The target is a DUF1905 domain-containing protein from Sphingomonadales, and the sequence used here may be one domain of it: METIRHTAPLWRWSGSSGGNWFFITIDGEAGEMLSATRLMRRLETGTVRGFGSMRVFARIGESRWSTSVFPQKEGGWLLPVKASIRCAEEIGEGDRVELALEF

The binder is a nanobody, which starts as: EVQLVESGGGLVQPGRSLTLSCAASGFISGTIGTGWYRQAPGKQRELVALISITSIDYADSVKGRFTISRDNAKNSIYLQMNSLRPEDTALYYCAKGVYVELEDGDYFIDYWGQGTQVTVSS

Computed backbone of the complex, before any changes:
Amino acid sequence: METIRHTAPLWRWSGSSGGNWFFITIDGEAGEMLSATRLMRRLETGTVRGFGSMRVFARIGESRWSTSVFPQKEGGWLLPVKASIRCAEEIGEGDRVELALEF
Amino acid sequence: EVQLVESGGGLVQPGRSLTLSCAASGFISGTIGTGWYRQAPGKQRELVALISITSIDYADSVKGRFTISRDNAKNSIYLQMNSLRPEDTALYYCAKGVYVELEDGDYFIDYWGQGTQVTVSS
Repeated sequence: METIRHTAPLWRWSGSSGGNWFFITIDGEAGEMLSATRLMRRLETGTVRGFGSMRVFARIGESRWSTSVFPQKEGGWLLPVKASIRCAEEIGEGDRVELALEF
Repeated sequence: EVQLVESGGGLVQPGRSLTLSCAASGFISGTIGTGWYRQAPGKQRELVALISITSIDYADSVKGRFTISRDNAKNSIYLQMNSLRPEDTALYYCAKGVYVELEDGDYFIDYWGQGTQVTVSS
């Protein structure tokens, strides 16, 4: 199990279905650790998951939840931050958010 | 329940073009990725083209020849395949990635079509 810490802005994306989504981009050393872990797991299992996602256990403030992170073409990973977490932690678009991921 | 139906495959000569279509039935919120994968006999399924959150990705082997597009009004995605080569022969699958919030955690779930065969042969 690997654990990373990261701080980055929460940003908004309007999906093709018209809903608003909120993400944090996991780049830098944290993003590199995620990418290395995915590569290791691919080599061990010989399988490729659709869209390249990876399961994580996320923590922001007092909130903890299981979710997935998604790789980007330009490198790095996207962490979706659902409304219940944003409400509980009182964070919104543009806020810099400190988080931890276990994977 | 989301169902994905591909069409437009067939047998063509090298150098020709095909357009694949993928229609989704049913509405589902939470779609954050949609794309095309292919699987040739004896090989693992590979990504061809993906419309994701921040980018459009292509496999290196198809860049400049294939173009993915989306028509939100028709709830459809397309793959324009130009300059087809024998190595493009494969079963082509439409895929949709969906983020689902459940009580025991959030999940990313892949939906896949049945595939449409593309065969490039002289």

The site lies mostly on the target's strands, where the aromatic residues Trp11, Trp13, Trp21, Phe23 and Phe70 accompany Leu78 and the polar Arg55, Ser66 and Thr67. Loops supply Gly50, Phe51, Lys73 and Lys82. Numbering runs sequentially along each chain and follows no antibody scheme. All structures and binding outcomes here are computer predictions, not measurements.

The starting design serves as the first lead. Its CDR2 rests Ile53 against the target's Trp13, Phe23 and Leu78. In CDR3, Asp106 pairs its backbone with target Ser66 and forms a salt bridge with Lys82, while Phe108 lies against target Phe51, Ser53 and Phe70.

The first mutant, I53F/G97D/D110N, ranks far worse. It yields no reliable bound structure, so its contacts cannot be read. Phenylalanine may crowd the aromatic patch that held Ile53, or aspartate may sit poorly beside target Phe51, but no mutation can be singled out.

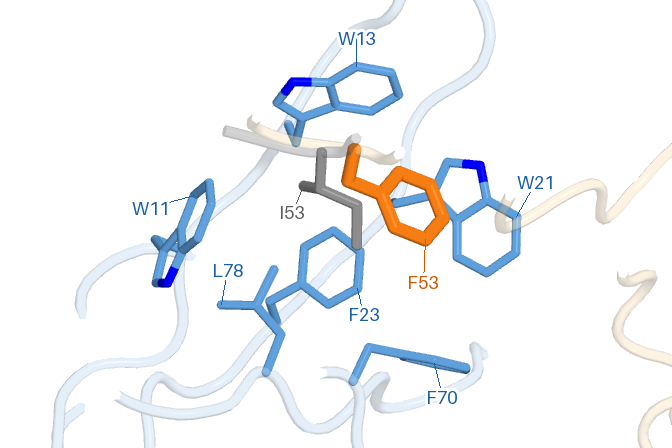
I53F near target Trp13, Phe23 and Leu78, with the old side chain gray, the new one orange and target residues blue. Dashes in these pictures mark polar contacts in a single prediction; the text goes by what most predictions agree on, which may be fewer bonds.

I53P alone is predicted to bind better and becomes the current lead. Proline keeps isoleucine's nonpolar partners and the backbone hydrogen bond to target Trp13. Neighboring Thr54 gains contact with target Gln72 and Leu78, although binder Tyr37 loses a hydrogen bond. Proline restricts the backbone, so it may hold CDR2 in a shape that suits this patch.

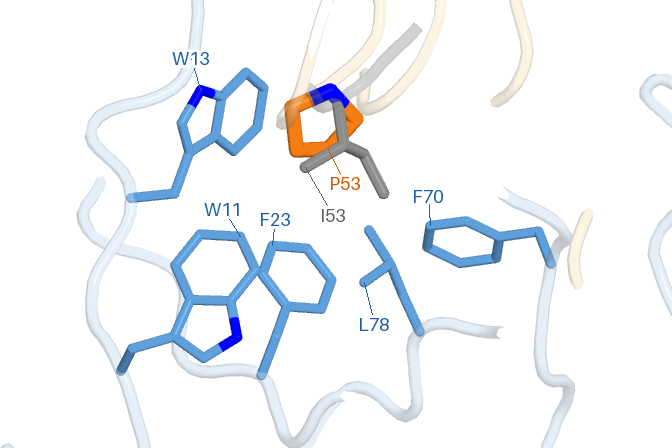
I53P beside target Trp11, Trp13, Phe23 and Leu78.

With D57Q/K96Y/G105H, the modelled interaction gets weaker. Asp57 lay against target Lys73, which the neutral glutamine only grazes. Binder Asp106 and Tyr107 also lose their hold on target Arg55, perhaps because histidine at 105 disturbs the loop. Position 96 stays marginal.

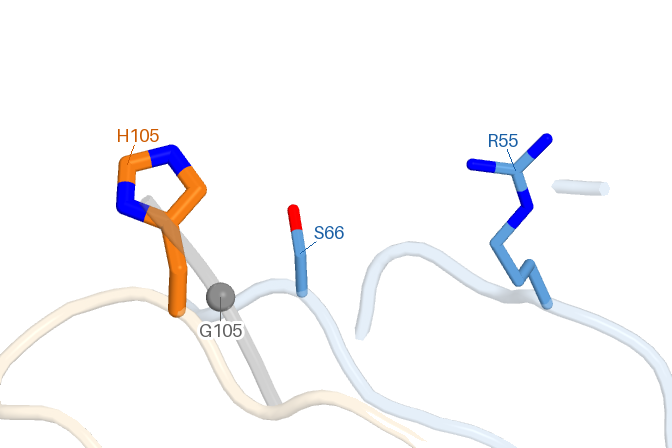
G105H with target Arg55 and Ser66.

S52R/G97Y/D106E is strongly disfavored by the calculation, which finds no dependable placement for it. Ser52 had no lasting contact, Gly97 only brushed target Phe51, and Asp106 was closely engaged. Added bulk or a displaced carboxylate could be responsible.

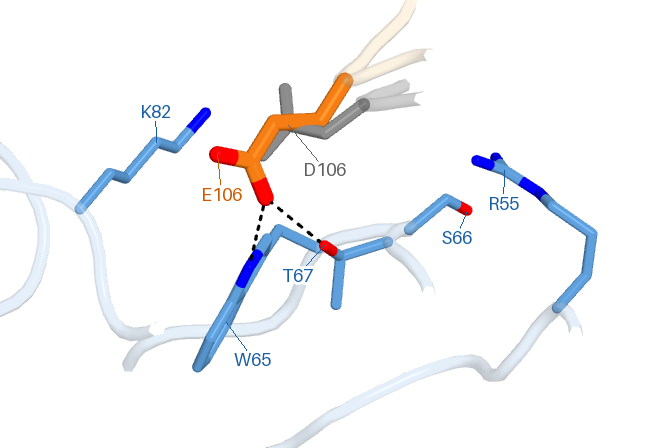
D106E among target Arg55, Ser66, Thr67 and Lys82.

D57Y/G97W/D106E also ranks far worse, again without a trustworthy complex. Like the previous mutant, it puts an aromatic ring at 97 and lengthens the acid at 106, casting suspicion on both changes without separating them. It also removes the negative charge beside target Lys73.

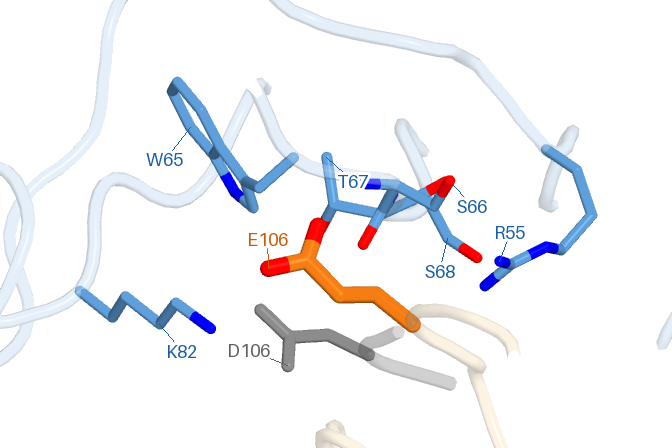
D106E laid onto the earlier design's pose, near target Arg55, Ser66 and Lys82.

G33L/D110E is predicted to diminish binding sharply. In the current lead, Gly33 skims target Phe51 and Asp110 hydrogen-bonds to the backbone of target Gly50. Both mutations enlarge residues facing that loop, but the mutant's structure is too uncertain to explain the loss.

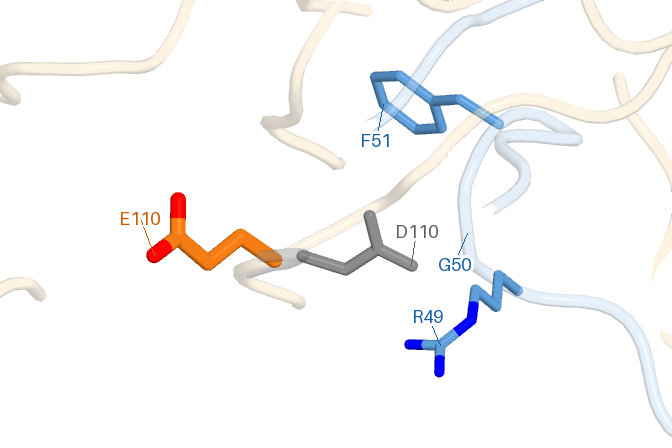
D110E superimposed on the earlier design's pose, by target Arg49, Gly50 and Phe51.

P53G/Y107W is predicted to bind far worse, and no clear binding arrangement emerges. Glycine removes the ring that met target Trp13, Phe23 and Leu78 and loosens the backbone, a plausible cost. Replacing Tyr107, which leaned on target Arg55, may contribute too.

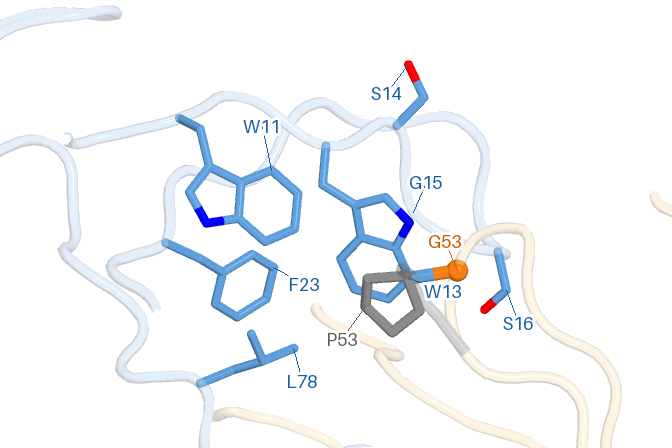
P53G near target Trp11, Trp13, Phe23 and Leu78.

The calculation favors T31V/D110E, and both mutations join Pro53 in the current lead. Where Asp110 bonded to the backbone of target Gly50, the longer glutamate reaches the backbone of Phe51 and lies against that residue. Val31 is as peripheral as threonine was, but adjacent Ile32 gains contact with target Trp13. Either change could help, and D110E is evidently not harmful in every setting.

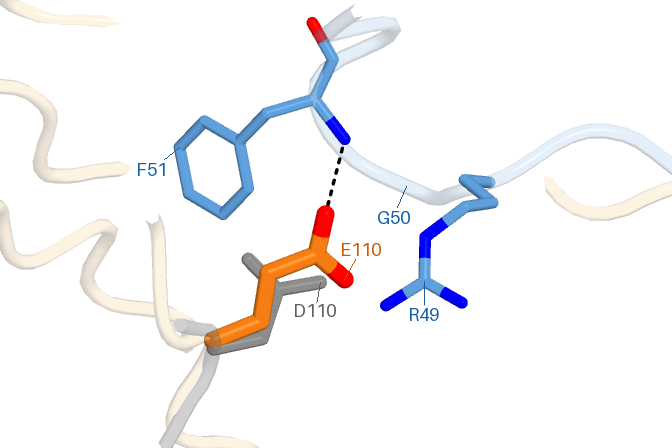
D110E beside target Arg49, Gly50 and Phe51.

I32V/S52G ranks about the same and is not kept. Valine retains contact with target Trp13, Trp21 and Phe70 and adds Phe23, so a smaller branched side chain seems adequate. Position 52 makes no sustained contact either way.

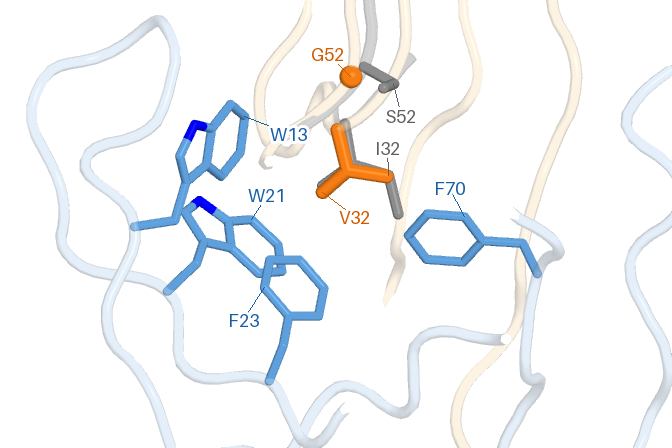
I32V and S52G with target Trp13, Trp21, Phe23 and Phe70.

G33D/G105S ranks worse. Both glycines were marginal, whereas Asp33 now meets target Phe51 and Ser105 hydrogen-bonds to target Arg55. However, binder Ile32 loses target Trp13, and binder Tyr58 loses its backbone bond to Lys73. These losses, or the cost of stripping water from a carboxylate beside a phenyl ring, may outweigh the gains.

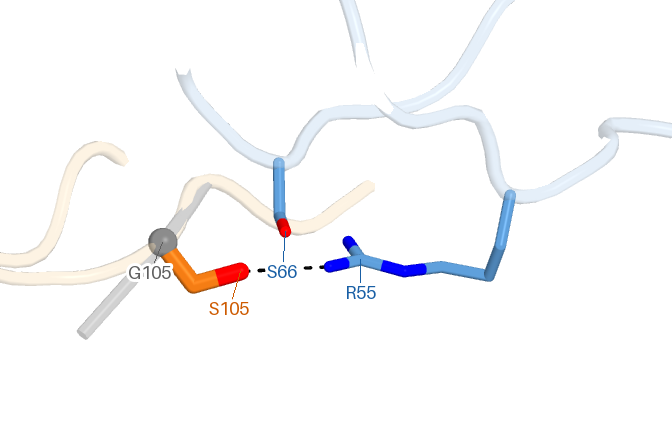
G105S with target Arg55 and Ser66.

The modelled interaction gets much weaker with G33A/D106E/F108Y. Ala33 gains nonpolar contacts, and Tyr108 keeps phenylalanine's partners. Glu106 preserves the backbone hydrogen bonds but loses the salt bridge to target Lys82. This suggests that the acid's length matters, although the new hydroxyl at 108 could also carry a cost.

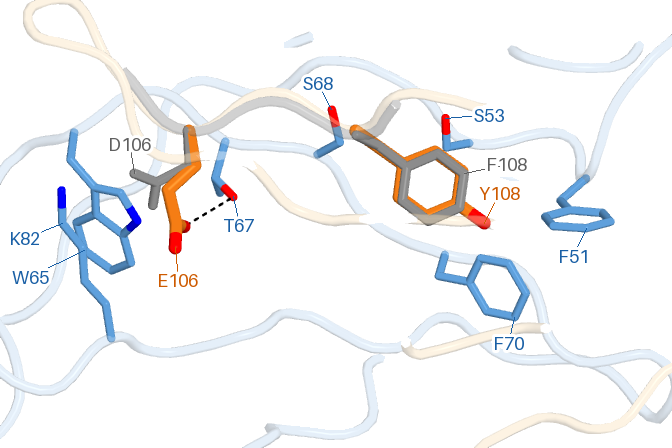
D106E and F108Y among target Phe51, Ser53, Thr67, Phe70 and Lys82.

G33L/S55G/L102R is predicted to boost binding, and all three mutations enter the current lead. Leucine settles against target Phe51, which glycine hardly reached, and binder Tyr37 joins it there. Pro53 gains target Trp11. Position 55 remains without stable contact and Arg102 only grazes target Lys82, so nonpolar cover for Phe51 is the likeliest explanation, though it is not isolated. Leu33 and Glu110 fared very badly together earlier, so their effect appears to depend on the surrounding sequence.

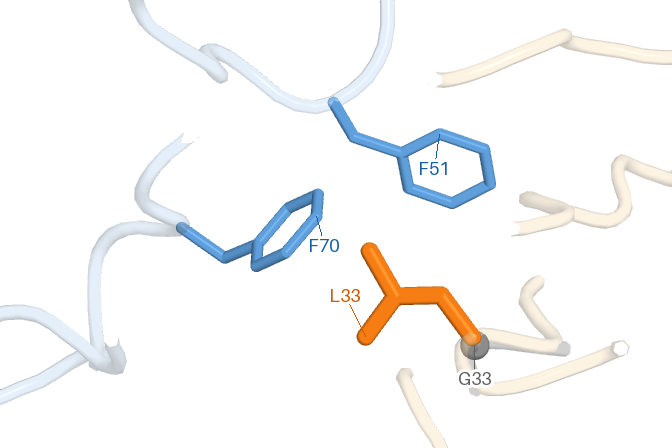
G33L next to target Phe51 and Phe70.

K96I/E110V leaves predicted binding essentially unchanged, and the lead stands. Position 96 still only skims target Phe51. Valine keeps glutamate's contact with target Gly50 and Phe51 but lacks its hydrogen bond to the Phe51 backbone. Binder Tyr37 now makes such a bond, possibly compensating, so an acid at 110 seems dispensable here.

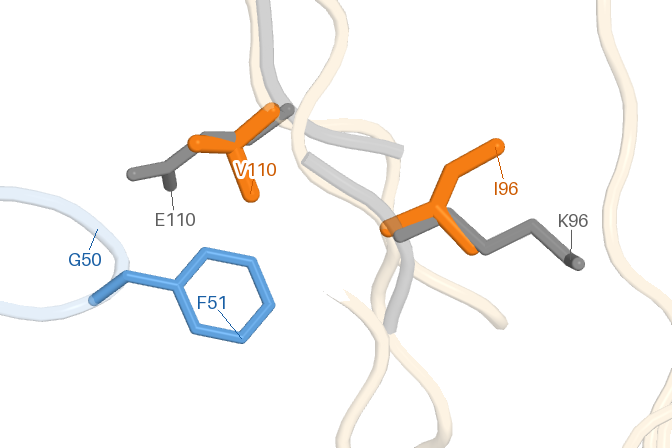
E110V and K96I by target Gly50 and Phe51.

P53L/Y107I ranks far worse. Leucine meets target Trp13 and Phe23 but misses Trp11 and Leu78, and isoleucine gives up tyrosine's faint contact with target Arg55. The binder's Thr54 also leaves Leu78, and its Asp60 loses a salt bridge to target Lys73, suggesting a wider shift around CDR2.

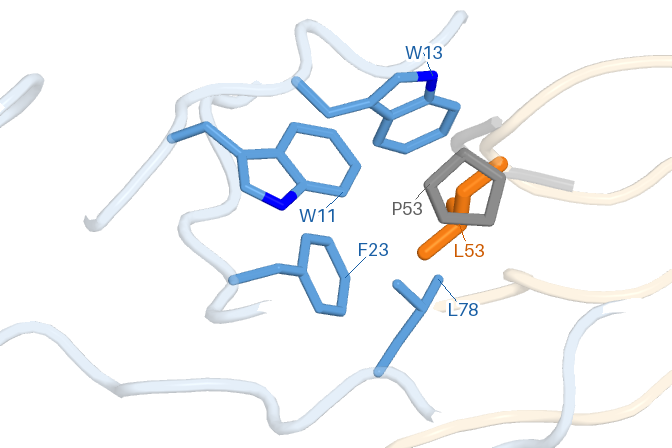
P53L with target Trp11, Trp13, Phe23 and Leu78.

I109Y makes no appreciable difference to the ranking and is not carried forward. Neither side chain engages the target steadily, even though both neighbors in the chain do.

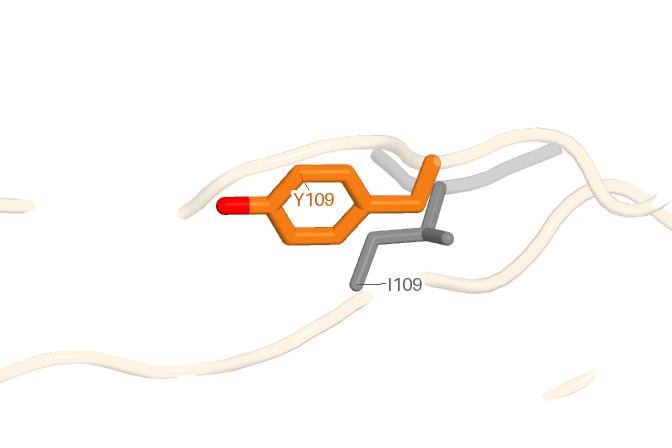
I109Y, with no target residue close enough to be drawn.

Y58N/E110R is heavily disfavored, with no credible complex to inspect. Tyr58 made a backbone hydrogen bond to target Lys73, and Glu110 lay along target Gly50 and Phe51. Since valine was tolerated at 110, arginine's size or positive charge is a likelier problem than loss of the acid, but Y58N may also matter.

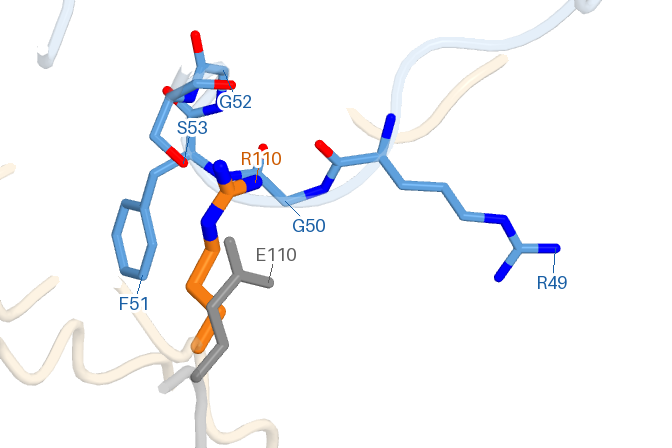
E110R laid onto the earlier design's pose, near target Arg49, Gly50 and Phe51.

D57W/D106Y/F108Y is predicted to bind much worse. Tyr106 keeps the backbone bonds and adds contact with target Trp21 and Pro80, but cannot form the salt bridge to Lys82. Tyr108 leaves target Phe51 and Phe70 for Ser68. Trp57 still touches target Lys73, whose salt bridge to binder Asp60 disappears. Extra aromatic surface seems a poor exchange for these charge pairs and ring contacts.

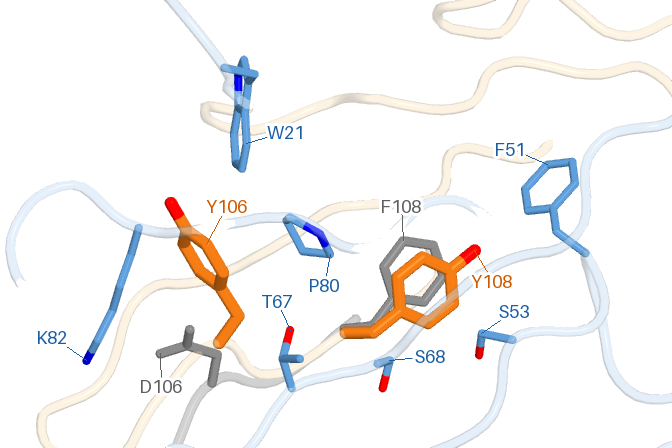
D106Y and F108Y among target Trp21, Phe51, Ser68, Pro80 and Lys82.

With L33A/P53I, the modelled interaction weakens. Alanine scarcely reaches target Phe51, which leucine covered. Isoleucine keeps proline's partners, but binder Thr54 loses target Trp11 and Leu78, and the Asp60 salt bridge breaks again. Both mutations may contribute.

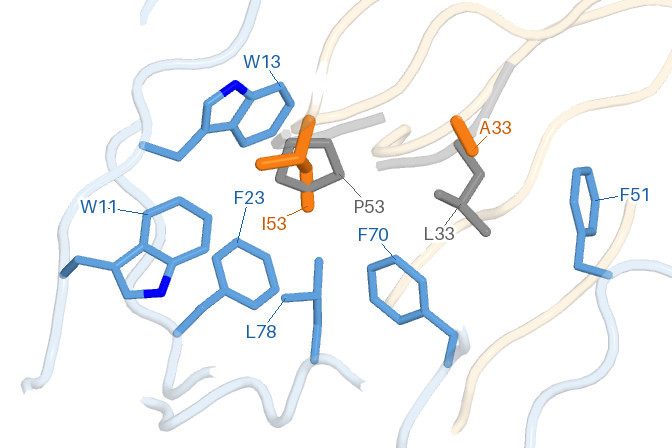
P53I and L33A with target Trp11, Trp13, Phe23, Phe51 and Leu78.

P53I/E110D, which restores two starting residues, ranks far worse. Aspartate returns to the backbone of target Gly50 and gives up Phe51. Isoleucine still fills the aromatic patch, yet binder Ile32, Thr54 and Asp60 lose target Trp13, Leu78 and Lys73, respectively. These recurring losses suggest that proline helps by positioning the residues around it.

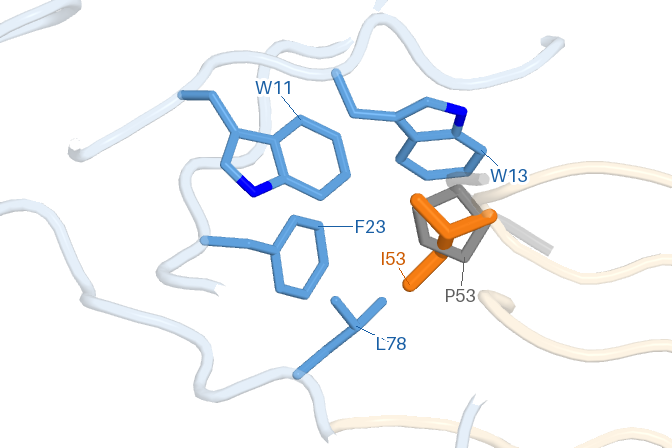
P53I beside target Trp11, Trp13, Phe23 and Leu78.

The best design overall carries T31V/G33L/I53P/S55G/L102R/D110E. It is predicted to bind far better than the start, with a confidently modelled interface, and its sequence is: EVQLVESGGGLVQPGRSLTLSCAASGFISGVILTGWYRQAPGKQRELVALISPTGIDYADSVKGRFTISRDNAKNSIYLQMNSLRPEDTALYYCAKGVYVEREDGDYFIEYWGQGTQVTVSS

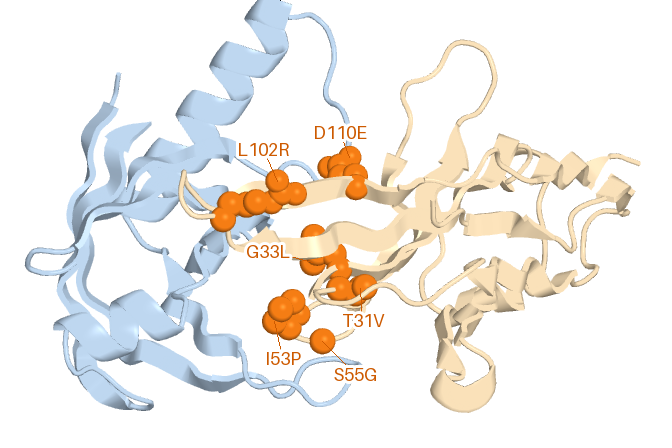
The whole final complex, with the target pale blue, the binder pale orange and side chains that differ from the start as orange spheres.

The predictions favor a binder that covers the target's aromatic residues with well-fitted nonpolar side chains. Proline at 53, against target Trp11, Trp13, Phe23 and Leu78, has the most direct support, with a branched residue at 32 nearby. Around target Phe51, the favored set is leucine at 33, phenylalanine at 108 and glutamate at 110, where valine also serves alongside K96I. The preferred polar contacts are aspartate at 106, bonded to target Arg55, Ser66 and Lys82, and the acids at 57 and 60 beside target Lys73.

The changes to avoid are less certain, because they come from combined mutations. The calculation disfavors mutants that replace Pro53, Asp57 or Asp106, put a bulky or charged residue at Gly97, or introduce aspartate at 33, tyrosine at 108 or arginine at 110. New contacts are not enough to improve predicted binding when they come at the expense of the existing nonpolar fit and salt bridges.